Redesigning a Three-Helix Contact Surface on an HPt Domain

The target is an HPt domain-containing protein from Robinsoniella; the sequence shown may be one domain of it. HPt domains pass phosphoryl groups along bacterial signalling pathways through a conserved histidine.

Target sequence: MEIKNVYEELGQENYSAVKDRFCGNEKLLEKFVKKFLLDPTYEKLEESVSAGDRQGIEINAHTLKGVAGNLGFCSLQSECAELVGCIRLDNNEQIPELFERVKSTYTNIIQVIKKLD

The binder is a minibinder of 94 residues.

Starting binder sequence: MSFEEEVEELKKKLKDAKDEEELEEAIKDLAKEVESEFIFSMVAILMEQGVDKKKLKKFLEAMEKIADENGEEDDEFWNQLKGGVIFILRFLDQ

Computed backbone of the complex, before any changes:
Amino acid sequence: MEIKNVYEELGQENYSAVKDRFCGNEKLLEKFVKKFLLDPTYEKLEESVSAGDRQGIEINAHTLKGVAGNLGFCSLQSECAELVGCIRLDNNEQIPELFERVKSTYTNIIQVIKKLD
Amino acid sequence: MSFEEEVEELKKKLKDAKDEEELEEAIKDLAKEVESEFIFSMVAILMEQGVDKKKLKKFLEAMEKIADENGEEDDEFWNQLKGGVIFILRFLDQ
Repeated sequence: MEIKNVYEELGQENYSAVKDRFCGNEKLLEKFVKKFLLDPTYEKLEESVSAGDRQGIEINAHTLKGVAGNLGFCSLQSECAELVGCIRLDNNEQIPELFERVKSTYTNIIQVIKKLD
Repeated sequence: MSFEEEVEELKKKLKDAKDEEELEEAIKDLAKEVESEFIFSMVAILMEQGVDKKKLKKFLEAMEKIADENGEEDDEFWNQLKGGVIFILRFLDQ
């Protein structure tokens, strides 16, 4: 599967826009997308949620939001933003639901990225 | 100014910067003209072009510092930039 097809399957940010930010260098974009498979931020977020560590949730959701935005994973970015907002409003009742949405979106992104040649 | 011209200007500023203060000024100038996701891509391009890793690391560390200092006031821009910096720093030494 080519990097273009990853973005088409995910249906998040328009591939043309992401590619243009990389000066049309699809190989460089693919290299950075593959590095997302190795990024520990999601795992740290998951651990923080399991431990009830509110500071860890905010820090790691914030980081994951930024990474997602830079790679054009718009739904993940938005869902991480909601989770950060939840922490800042001290709305602990919504954390499990919001995290499950983050987990679902993240898992799908990882599964599709793994289809790269 | 075109994106390609912005990349070349940043490359020159990194080469010419004498200290952390000049790096910080370059970062603040970029933040006025360039969106955070474009800055992320610019750094990726500079890495591919073989810019000195020590200079890139100092630049990224300065970016992280400034993003921390400004995150609450211009939260969307600086927080997205910080996430990208953390991501790149994790893999720069590989």

In its modelled pose, the starting design meets the target mainly through helices 3 and 5, with a smaller contribution from helix 1. On helix 3, binder F40 lies against target F22, F32, N70 and L71, with A44, I45 and M47 nearby on F22, L28, F32 and C23. Binder E48 touches L28 and pairs with K31. On helix 5, F87 covers K35, F36, D39 and V67, F91 rests on K35 and L38, and R90 forms a salt bridge with D39. Q80 bonds with N70 and Q77. On helix 1, F3 and E4 reach C23. The target thus offers a nonpolar center with charged residues around it.

Nothing here has been measured in a laboratory: structures and outcomes alike are computed, each effect being judged from a structure prediction model's confidence in the interface. Each mutant below is compared with the reference, the best design so far.

1. The first mutant carries F40Y+A44I, both on helix 3. In the reference, F40 contacts target F22, F32, N70 and L71, while A44 contacts F22, L28 and F32. Predicted binding by the F40Y+A44I mutant falls far short of that of the reference, which stays in place. The model gives no trustworthy placement, so new contacts cannot be read. One possible reason is that tyrosine's hydroxyl brings polarity to a largely nonpolar site, though A44I may share the blame.

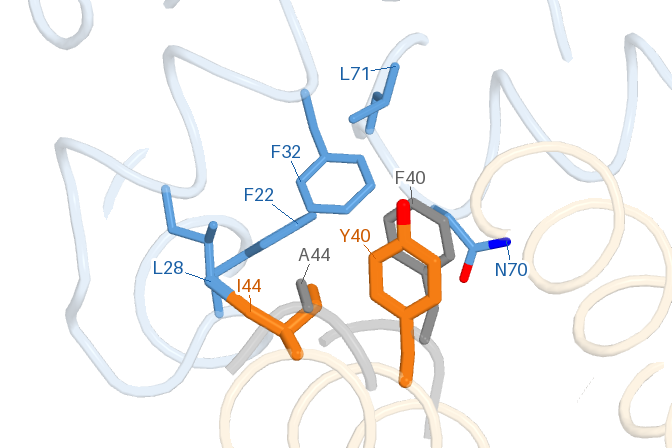
F40Y and A44I in close-up beside target F22, L28, F32, N70 and L71, with the old side chains gray, the new ones orange and the target's residues blue. Throughout, dashed lines are the polar contacts of just the one model drawn; the text follows the consensus of the predictions, so the two can differ.

2. The next mutant combines E48D on helix 3 with R90F on helix 5. E48 touches target L28 and pairs with K31; R90 pairs with D39, bonds to T41 and touches P40, but sits close to the like charge of K44. The binder is altered by E48D+R90F, and its predicted grip on the target is thereby tightened. This mutant becomes the reference. D48 keeps L28 without the salt bridge, F90 keeps P40, and N79 gains a hydrogen bond to H62, while A44 loses L28. Relief from the like charge at K44 may outweigh the lost pairing, but the two changes are not separated.

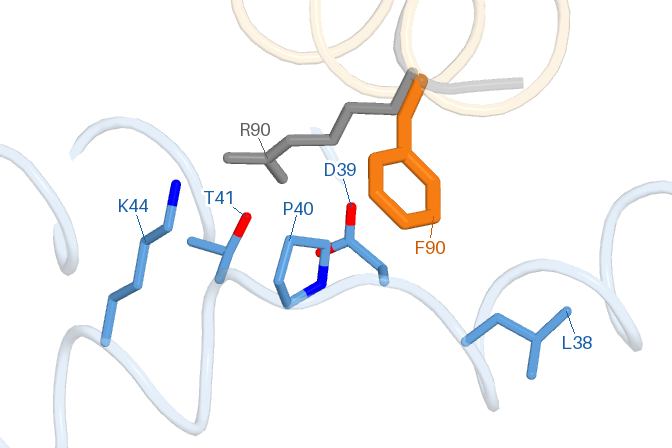
R90F in close-up beside target L38, D39, P40, T41 and K44.

3. F40L+F90H alters helices 3 and 5 together. F40 still spans target F22, F32, N70 and L71, and F90 rests on P40. For the F40L+F90H mutant, the expected strength of binding shrinks greatly, and the reference stands. No reliable pose emerges to show what L40 or H90 touches. Leucine is nonpolar but lacks an aromatic ring, which may leave the site around F22 and F32 less well covered.

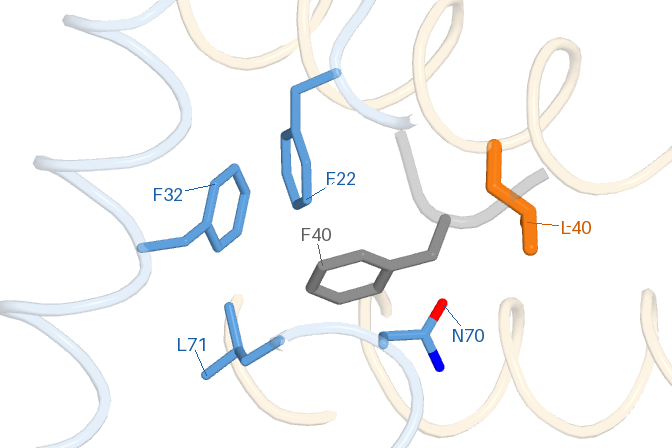
F40L in close-up beside target F22, F32, N70 and L71.

4. S36G+S41R changes two serines on helix 3. S36 makes only marginal contact with target N70, whereas S41 bonds to the backbone of R21 and touches both R21 and F22. If the binder takes on S36G+S41R, its engagement with the target will likely be severely impaired, so the reference is kept. The contacts of the new residues remain unresolved. Arginine at 41 would bring a second positive charge toward R21, a plausible source of repulsion.

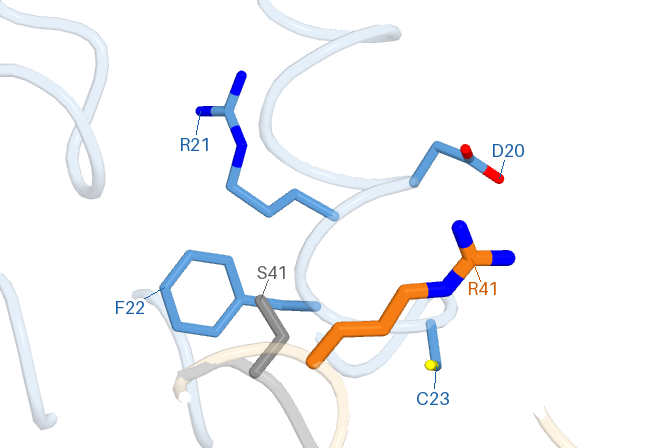
S41R in close-up beside target D20, R21, F22 and C23.

5. A44R+F90M pairs a change on helix 3 with one on helix 5. In the reference, A44 touches target F32 and F90 touches P40. The A44R+F90M mutant's predicted binding to the target underperforms the reference by a wide margin, and the reference carries on. The modelled pose is too uncertain to assign contacts. Placing a long, charged side chain where a small nonpolar one faced F32 is the likelier difficulty, though F90M is not tested apart from it.

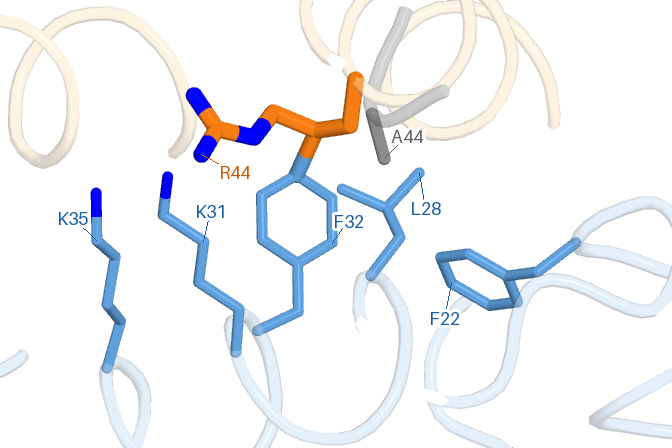
A44R in close-up beside target F22, L28, K31, F32 and K35.

6. E37Y+F87D again joins helices 3 and 5. E37 lies against target R21, while F87 covers K35, F36, D39 and V67. Entered as a variant with the change E37Y+F87D, this mutant earns a computed verdict of strongly destabilizing for binding. The reference does not change. Neither new side chain can be placed with assurance. Aspartate offers a small, negatively charged group where a broad nonpolar ring had met F36 and V67, which probably suits that surface poorly.

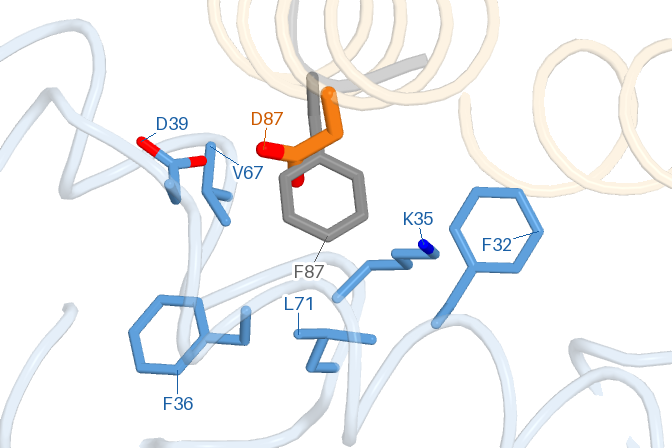
F87D in close-up beside target F32, K35, F36, D39, V67 and L71.

7. F38Q+F87H returns to position 87 with a different partner. F38 touches target R21; F87 has the same four contacts as before. Predicted binding by the F38Q+F87H mutant trails that of the reference badly, and the reference remains. Q38 has no lasting contact with the target. H87 bonds to D39 and keeps V67 but gives up K35 and F36. Elsewhere, F90 gains D39, while F40 loses L71 and both S41 and I45 lose F22. Histidine's more polar ring may be a weaker match for the nonpolar part of this surface.

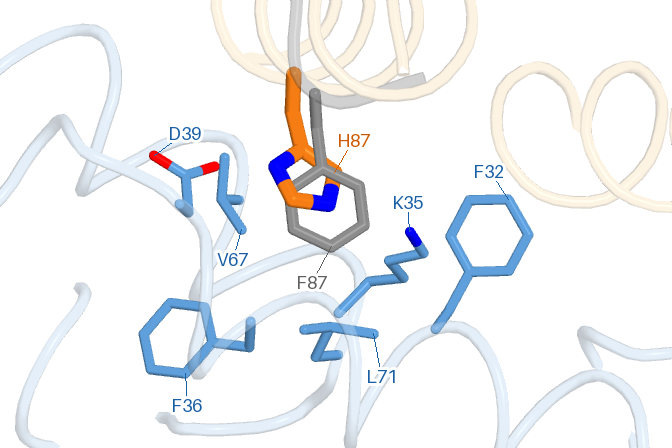
F87H in close-up beside target F32, K35, F36, D39, V67 and L71.

8. F38D+F40Q+A44S places three changes on helix 3. F38 touches target R21, F40 spans F22, F32, N70 and L71, and A44 touches F32. The binder is altered by F38D+F40Q+A44S, and its modelled grip on the target is thereby loosened considerably; the reference is retained. D38 does not hold R21 despite its opposite charge. Q40 keeps only N70, while S44 touches L28 and F32. F91 gains K31 and F32, but S41 loses F22, Q80 loses G69, and N79 loses its bond to H62. A polar side chain at 40 probably forfeits the nonpolar contacts there.

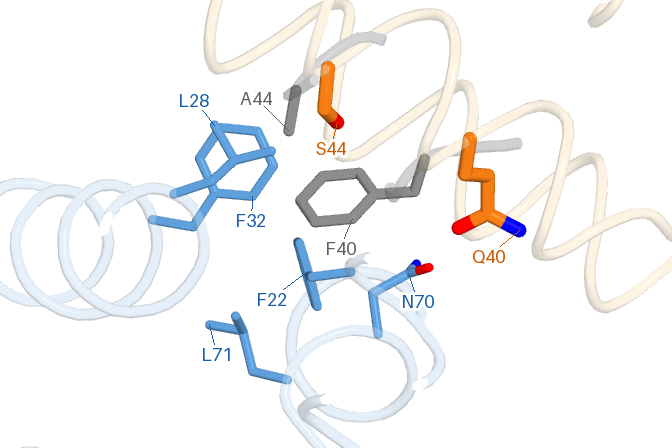
F40Q and A44S in close-up beside target F22, L28, F32, N70 and L71.

9. F40I+I88F+F91R changes one residue on helix 3 and two on helix 5. F40 keeps its four target contacts in the reference, I88 touches F32, and F91 touches K35 and L38. For the F40I+I88F+F91R mutant, the predicted strength of binding shrinks sharply, leaving the reference as it was. No dependable arrangement is available for the three new side chains. R91 would bring a positive charge toward K35, one likely problem among several that cannot be told apart.

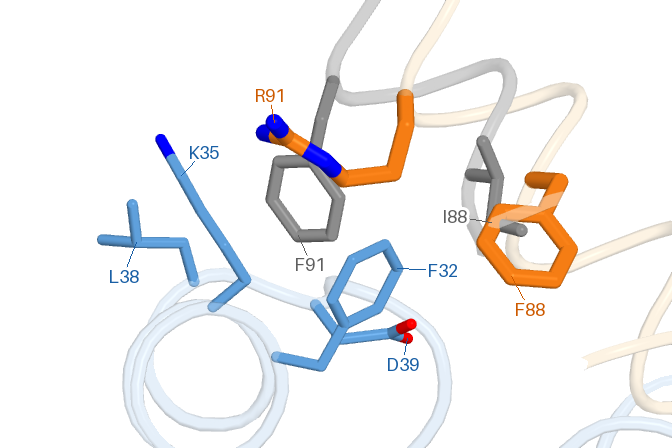
I88F and F91R in close-up beside target F32, K35, L38 and D39.

10. F3Q+N79E+I88L spans helices 1 and 5. F3 touches target R21 and C23, N79 bonds with and touches H62, and I88 rests on F32. If the binder takes on F3Q+N79E+I88L, its engagement with the target will likely be enhanced. This mutant is the new reference. Q3 bonds to the backbone of D20. E79 keeps H62 and adds salt bridges with K65 and R88, while L88 still touches F32. D48 regains a salt bridge with K31 and F91 gains D39, though F40 loses F32. The negative charge at 79 between two positive residues is a plausible contributor, not an isolated cause.

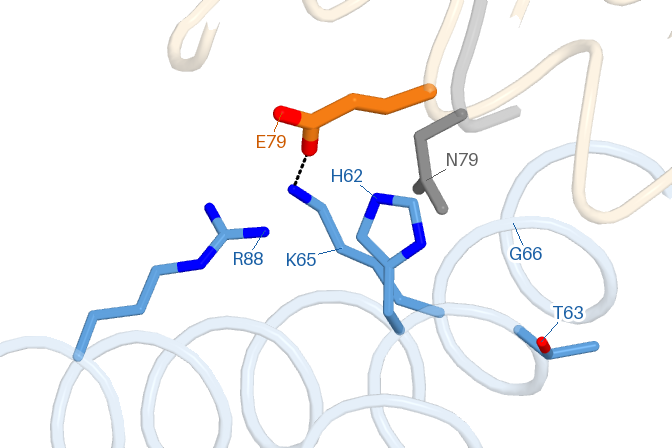
N79E in close-up beside target H62, T63, K65, G66 and R88.

11. A44N+D48P changes two helix 3 positions. A44 touches target F32, and D48 now touches L28 and pairs with K31. The A44N+D48P mutant's computed binding to the target underperforms the reference by a large margin, so nothing is carried forward. The new contacts cannot be assigned. Proline is poorly suited to a helix, which may disturb this face of the binder, although N44 could also contribute.

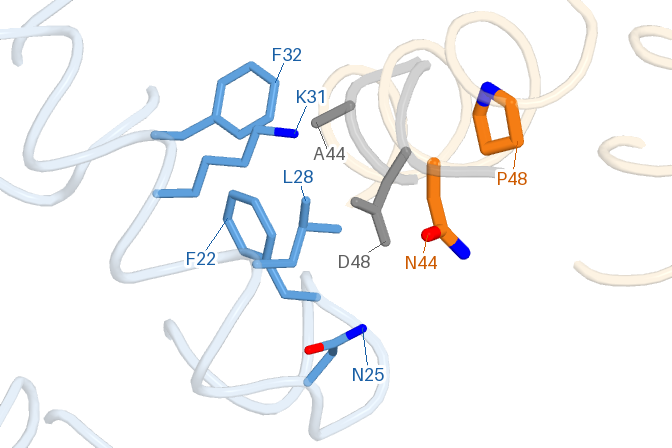
A44N and D48P, laid onto the earlier design's pose, beside target F22, N25, L28, K31 and F32.

12. V7L+M47F links helix 1 to helix 3. V7 only grazes target C23, while M47 rests on F32. Entered as a variant with the change V7L+M47F, this mutant receives a predicted verdict of strongly destabilizing for binding, and the reference holds. Neither new residue keeps steady contact. F40 and F87 gain F32, and D48 bonds to N25, but E4 loses C23, E76 loses its salt bridge with K65, and Q80 loses its backbone bond to N70. The bulkier ring at 47 may not fit where methionine did.

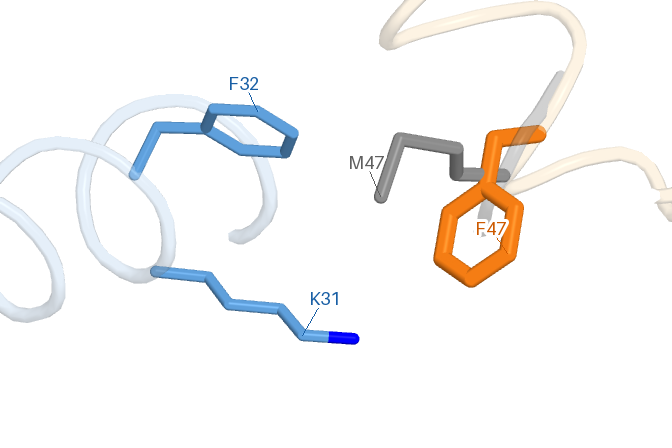
M47F in close-up beside target K31 and F32.

13. V7P+F87M alters helices 1 and 5. V7 has its slight contact with target C23, and F87 covers K35, F36, D39 and V67. Predicted binding by the V7P+F87M mutant trails that of the reference by a long way, and the reference persists. P7 has no steady contact. M87 keeps V67 and adds L71 but gives up the other three. E4 also loses C23, F40 loses L71, and I45 loses F22. Methionine is nonpolar, so the missing aromatic ring may matter at 87, though V7P clouds the inference.

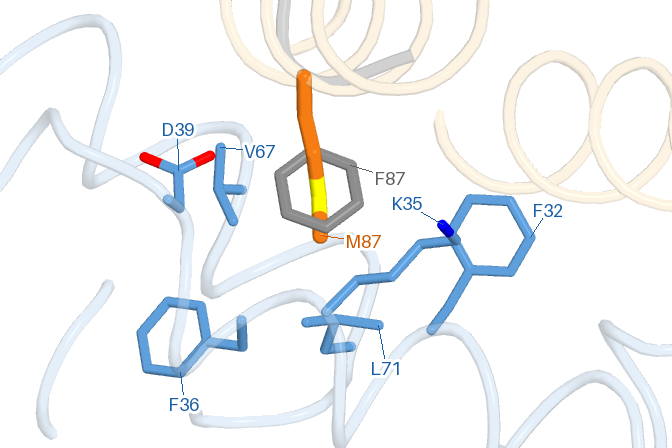
F87M in close-up beside target F32, K35, F36, D39, V67 and L71.

14. E37W+F91I changes helices 3 and 5. E37 touches target R21; F91 touches K35, L38 and D39. The binder is altered by E37W+F91I, and its predicted grip on the target is thereby much loosened. The reference is not replaced. W37 still touches R21, and I91 touches F32 and K35. Q3 gains C23, F87 gains L71 and F90 gains L38, but E4 loses C23 while F38 and S41 lose R21. The much larger side chain at 37 may crowd its neighbors around R21.

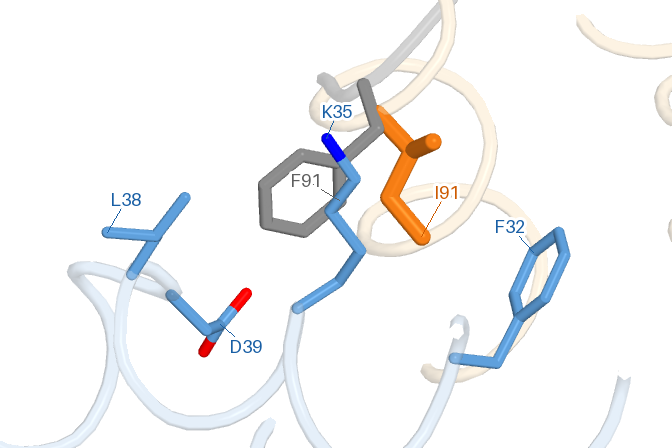
F91I in close-up beside target F32, K35, L38 and D39.

15. E37R+S41T+I86M makes two changes on helix 3 and one on helix 5. E37 touches target R21, S41 touches R21 and F22, and I86 touches T63. For the E37R+S41T+I86M mutant, the modelled strength of binding shrinks substantially, and the reference continues. R37 pairs with target E13 and touches R21 and N70, but lies near the like charge of R21. T41 bonds to the backbone of R21 and keeps both old contacts, as M86 keeps T63. K82 gains H62 and F87 gains F32, while E4 loses C23, I45 loses F22 and M47 loses F32. Repulsion between R37 and R21 is one likely cost.

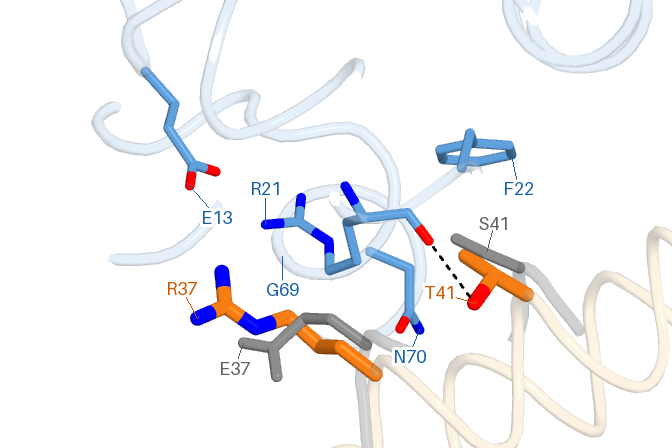
E37R and S41T in close-up beside target E13, R21, F22, G69 and N70.

16. F38N+F91V revisits two positions, on helices 3 and 5. F38 touches target R21, and F91 touches K35, L38 and D39. If the binder takes on F38N+F91V, its engagement with the target will likely be enhanced, and this mutant becomes the reference. N38 keeps R21, while V91 touches F32 and K35. Q3 now bonds to the backbone of R21 and touches C23, and F87 adds L71. D48 and E76 lose their salt bridges with K31 and K65. The contacts do not fully explain the gain: I91 touched the same two residues in a mutant that fared far worse, alongside E37W.

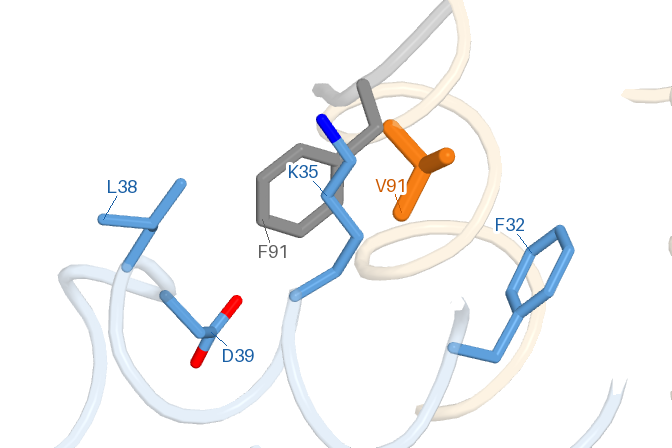
F91V in close-up beside target F32, K35, L38 and D39.

17. I66L+D93N changes helices 4 and 5. Neither I66 nor D93 has steady contact with the target. The I66L+D93N mutant's predicted binding to the target roughly parallels that of the reference, which is kept. L66 and N93 also stay clear of the target, and their distance from the interface probably explains the small effect.

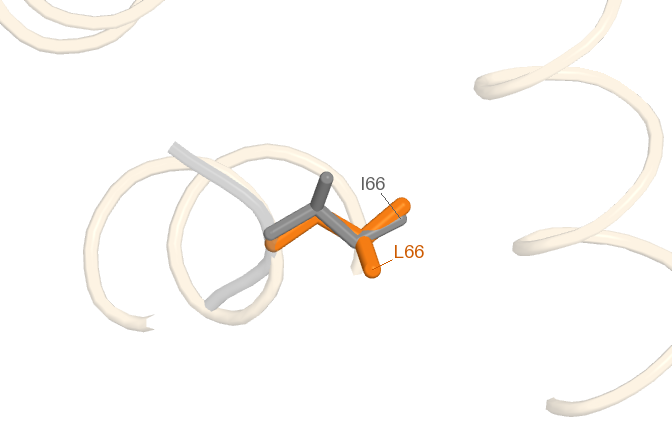
I66L in close-up, with no target residue near enough to be drawn.

18. I45N+D74L changes helix 3 and a loop. I45 touches target F22, C23 and L28; D74 has only slight contact with R88. Entered as a variant with the change I45N+D74L, this mutant is given a computed verdict of strongly destabilizing for binding, and the reference is unchanged. The model offers no secure view of the new contacts. Asparagine's polar side chain is probably a poor substitute for isoleucine beside F22 and L28, but D74L is not ruled out.

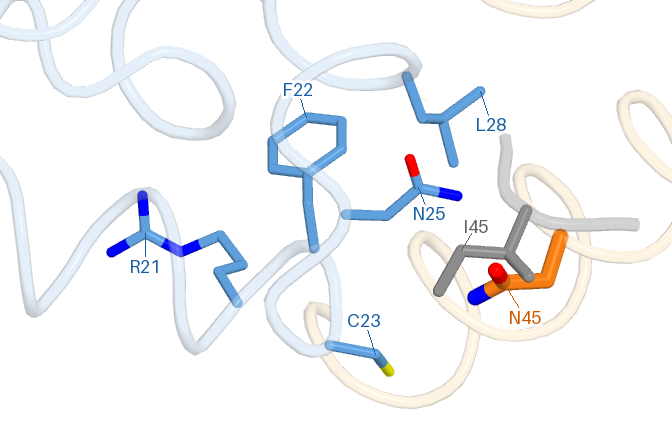
I45N in close-up beside target R21, F22, C23, N25 and L28.

19. Q3H+F40H+A44S changes helix 1 once and helix 3 twice. Q3 bonds to the backbone of target R21 and touches R21 and C23, F40 touches F22, N70 and L71, and A44 touches F32. Predicted binding by the Q3H+F40H+A44S mutant lags far behind that of the reference, which is retained. Again, the pose is too doubtful to give new contacts. Histidine keeps an aromatic ring at 40 but makes it more polar, which may weaken its match to F22 and L71.

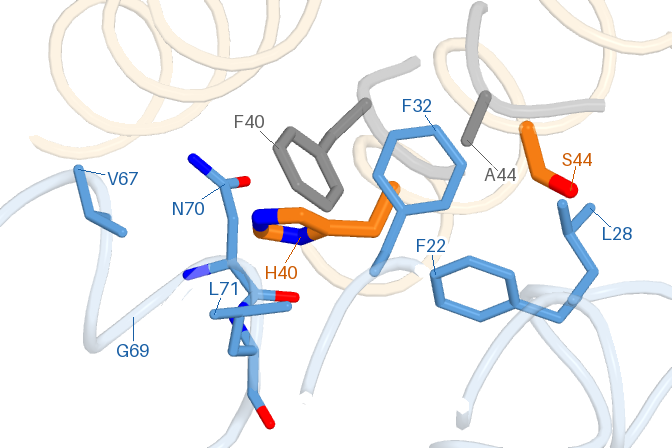
F40H and A44S, laid onto the earlier design's pose, beside target F22, L28, F32, V67, G69, N70 and L71.

The overall best is therefore the mutant from paragraph 16, with F3Q, F38N, E48D, N79E, I88L, R90F and F91V relative to the start. Its predicted binding is far better than that of the starting design.

Final binder sequence: MSQEEEVEELKKKLKDAKDEEELEEAIKDLAKEVESENIFSMVAILMDQGVDKKKLKKFLEAMEKIADENGEEDDEFWEQLKGGVIFLLFVLDQ

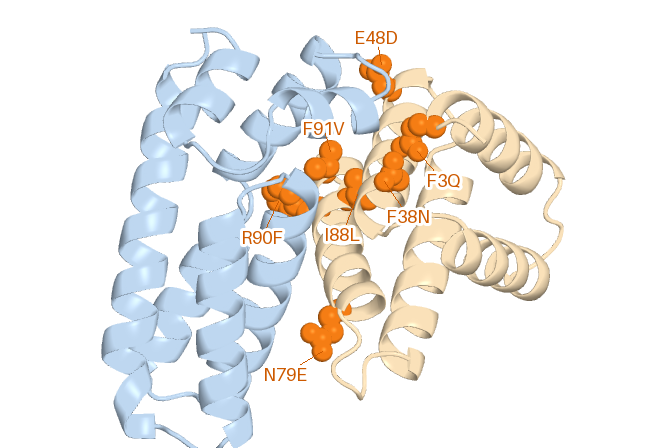
The whole final complex, with the target pale blue, the binder pale orange and the side chains that differ from the start shown as orange spheres.

What does this target want from a binder? The predictions favor a nonpolar center built from helices 3 and 5. Position 40 keeps phenylalanine against F22, N70 and L71; tyrosine, leucine, glutamine, isoleucine and histidine all fare far worse there, though always alongside other changes. Position 87 likewise favors phenylalanine over aspartate, histidine or methionine. Position 44 favors small, nonpolar alanine beside F32, and position 45 favors isoleucine beside F22, C23 and L28. Leucine at 88, phenylalanine at 90 and valine at 91 complete this surface in the best design, but each arrived with other changes.

Around that center, polarity and charge need to match the target. The predictions favor glutamate at 79, facing K65 and R88, and glutamine at 3, near the backbone of R21. Glutamate at 37 and serine at 41 are best kept beside R21, where added positive charge is a likely hazard. Asparagine at 38 belongs to the best design, whereas glutamine and aspartate appear only in weaker mutants.

The changes to avoid are polar or charged groups in the nonpolar center, extra positive charge near R21 or K35, and proline in the contacting helices. Because most changes were tested together, these are leads for single-change tests rather than settled rules.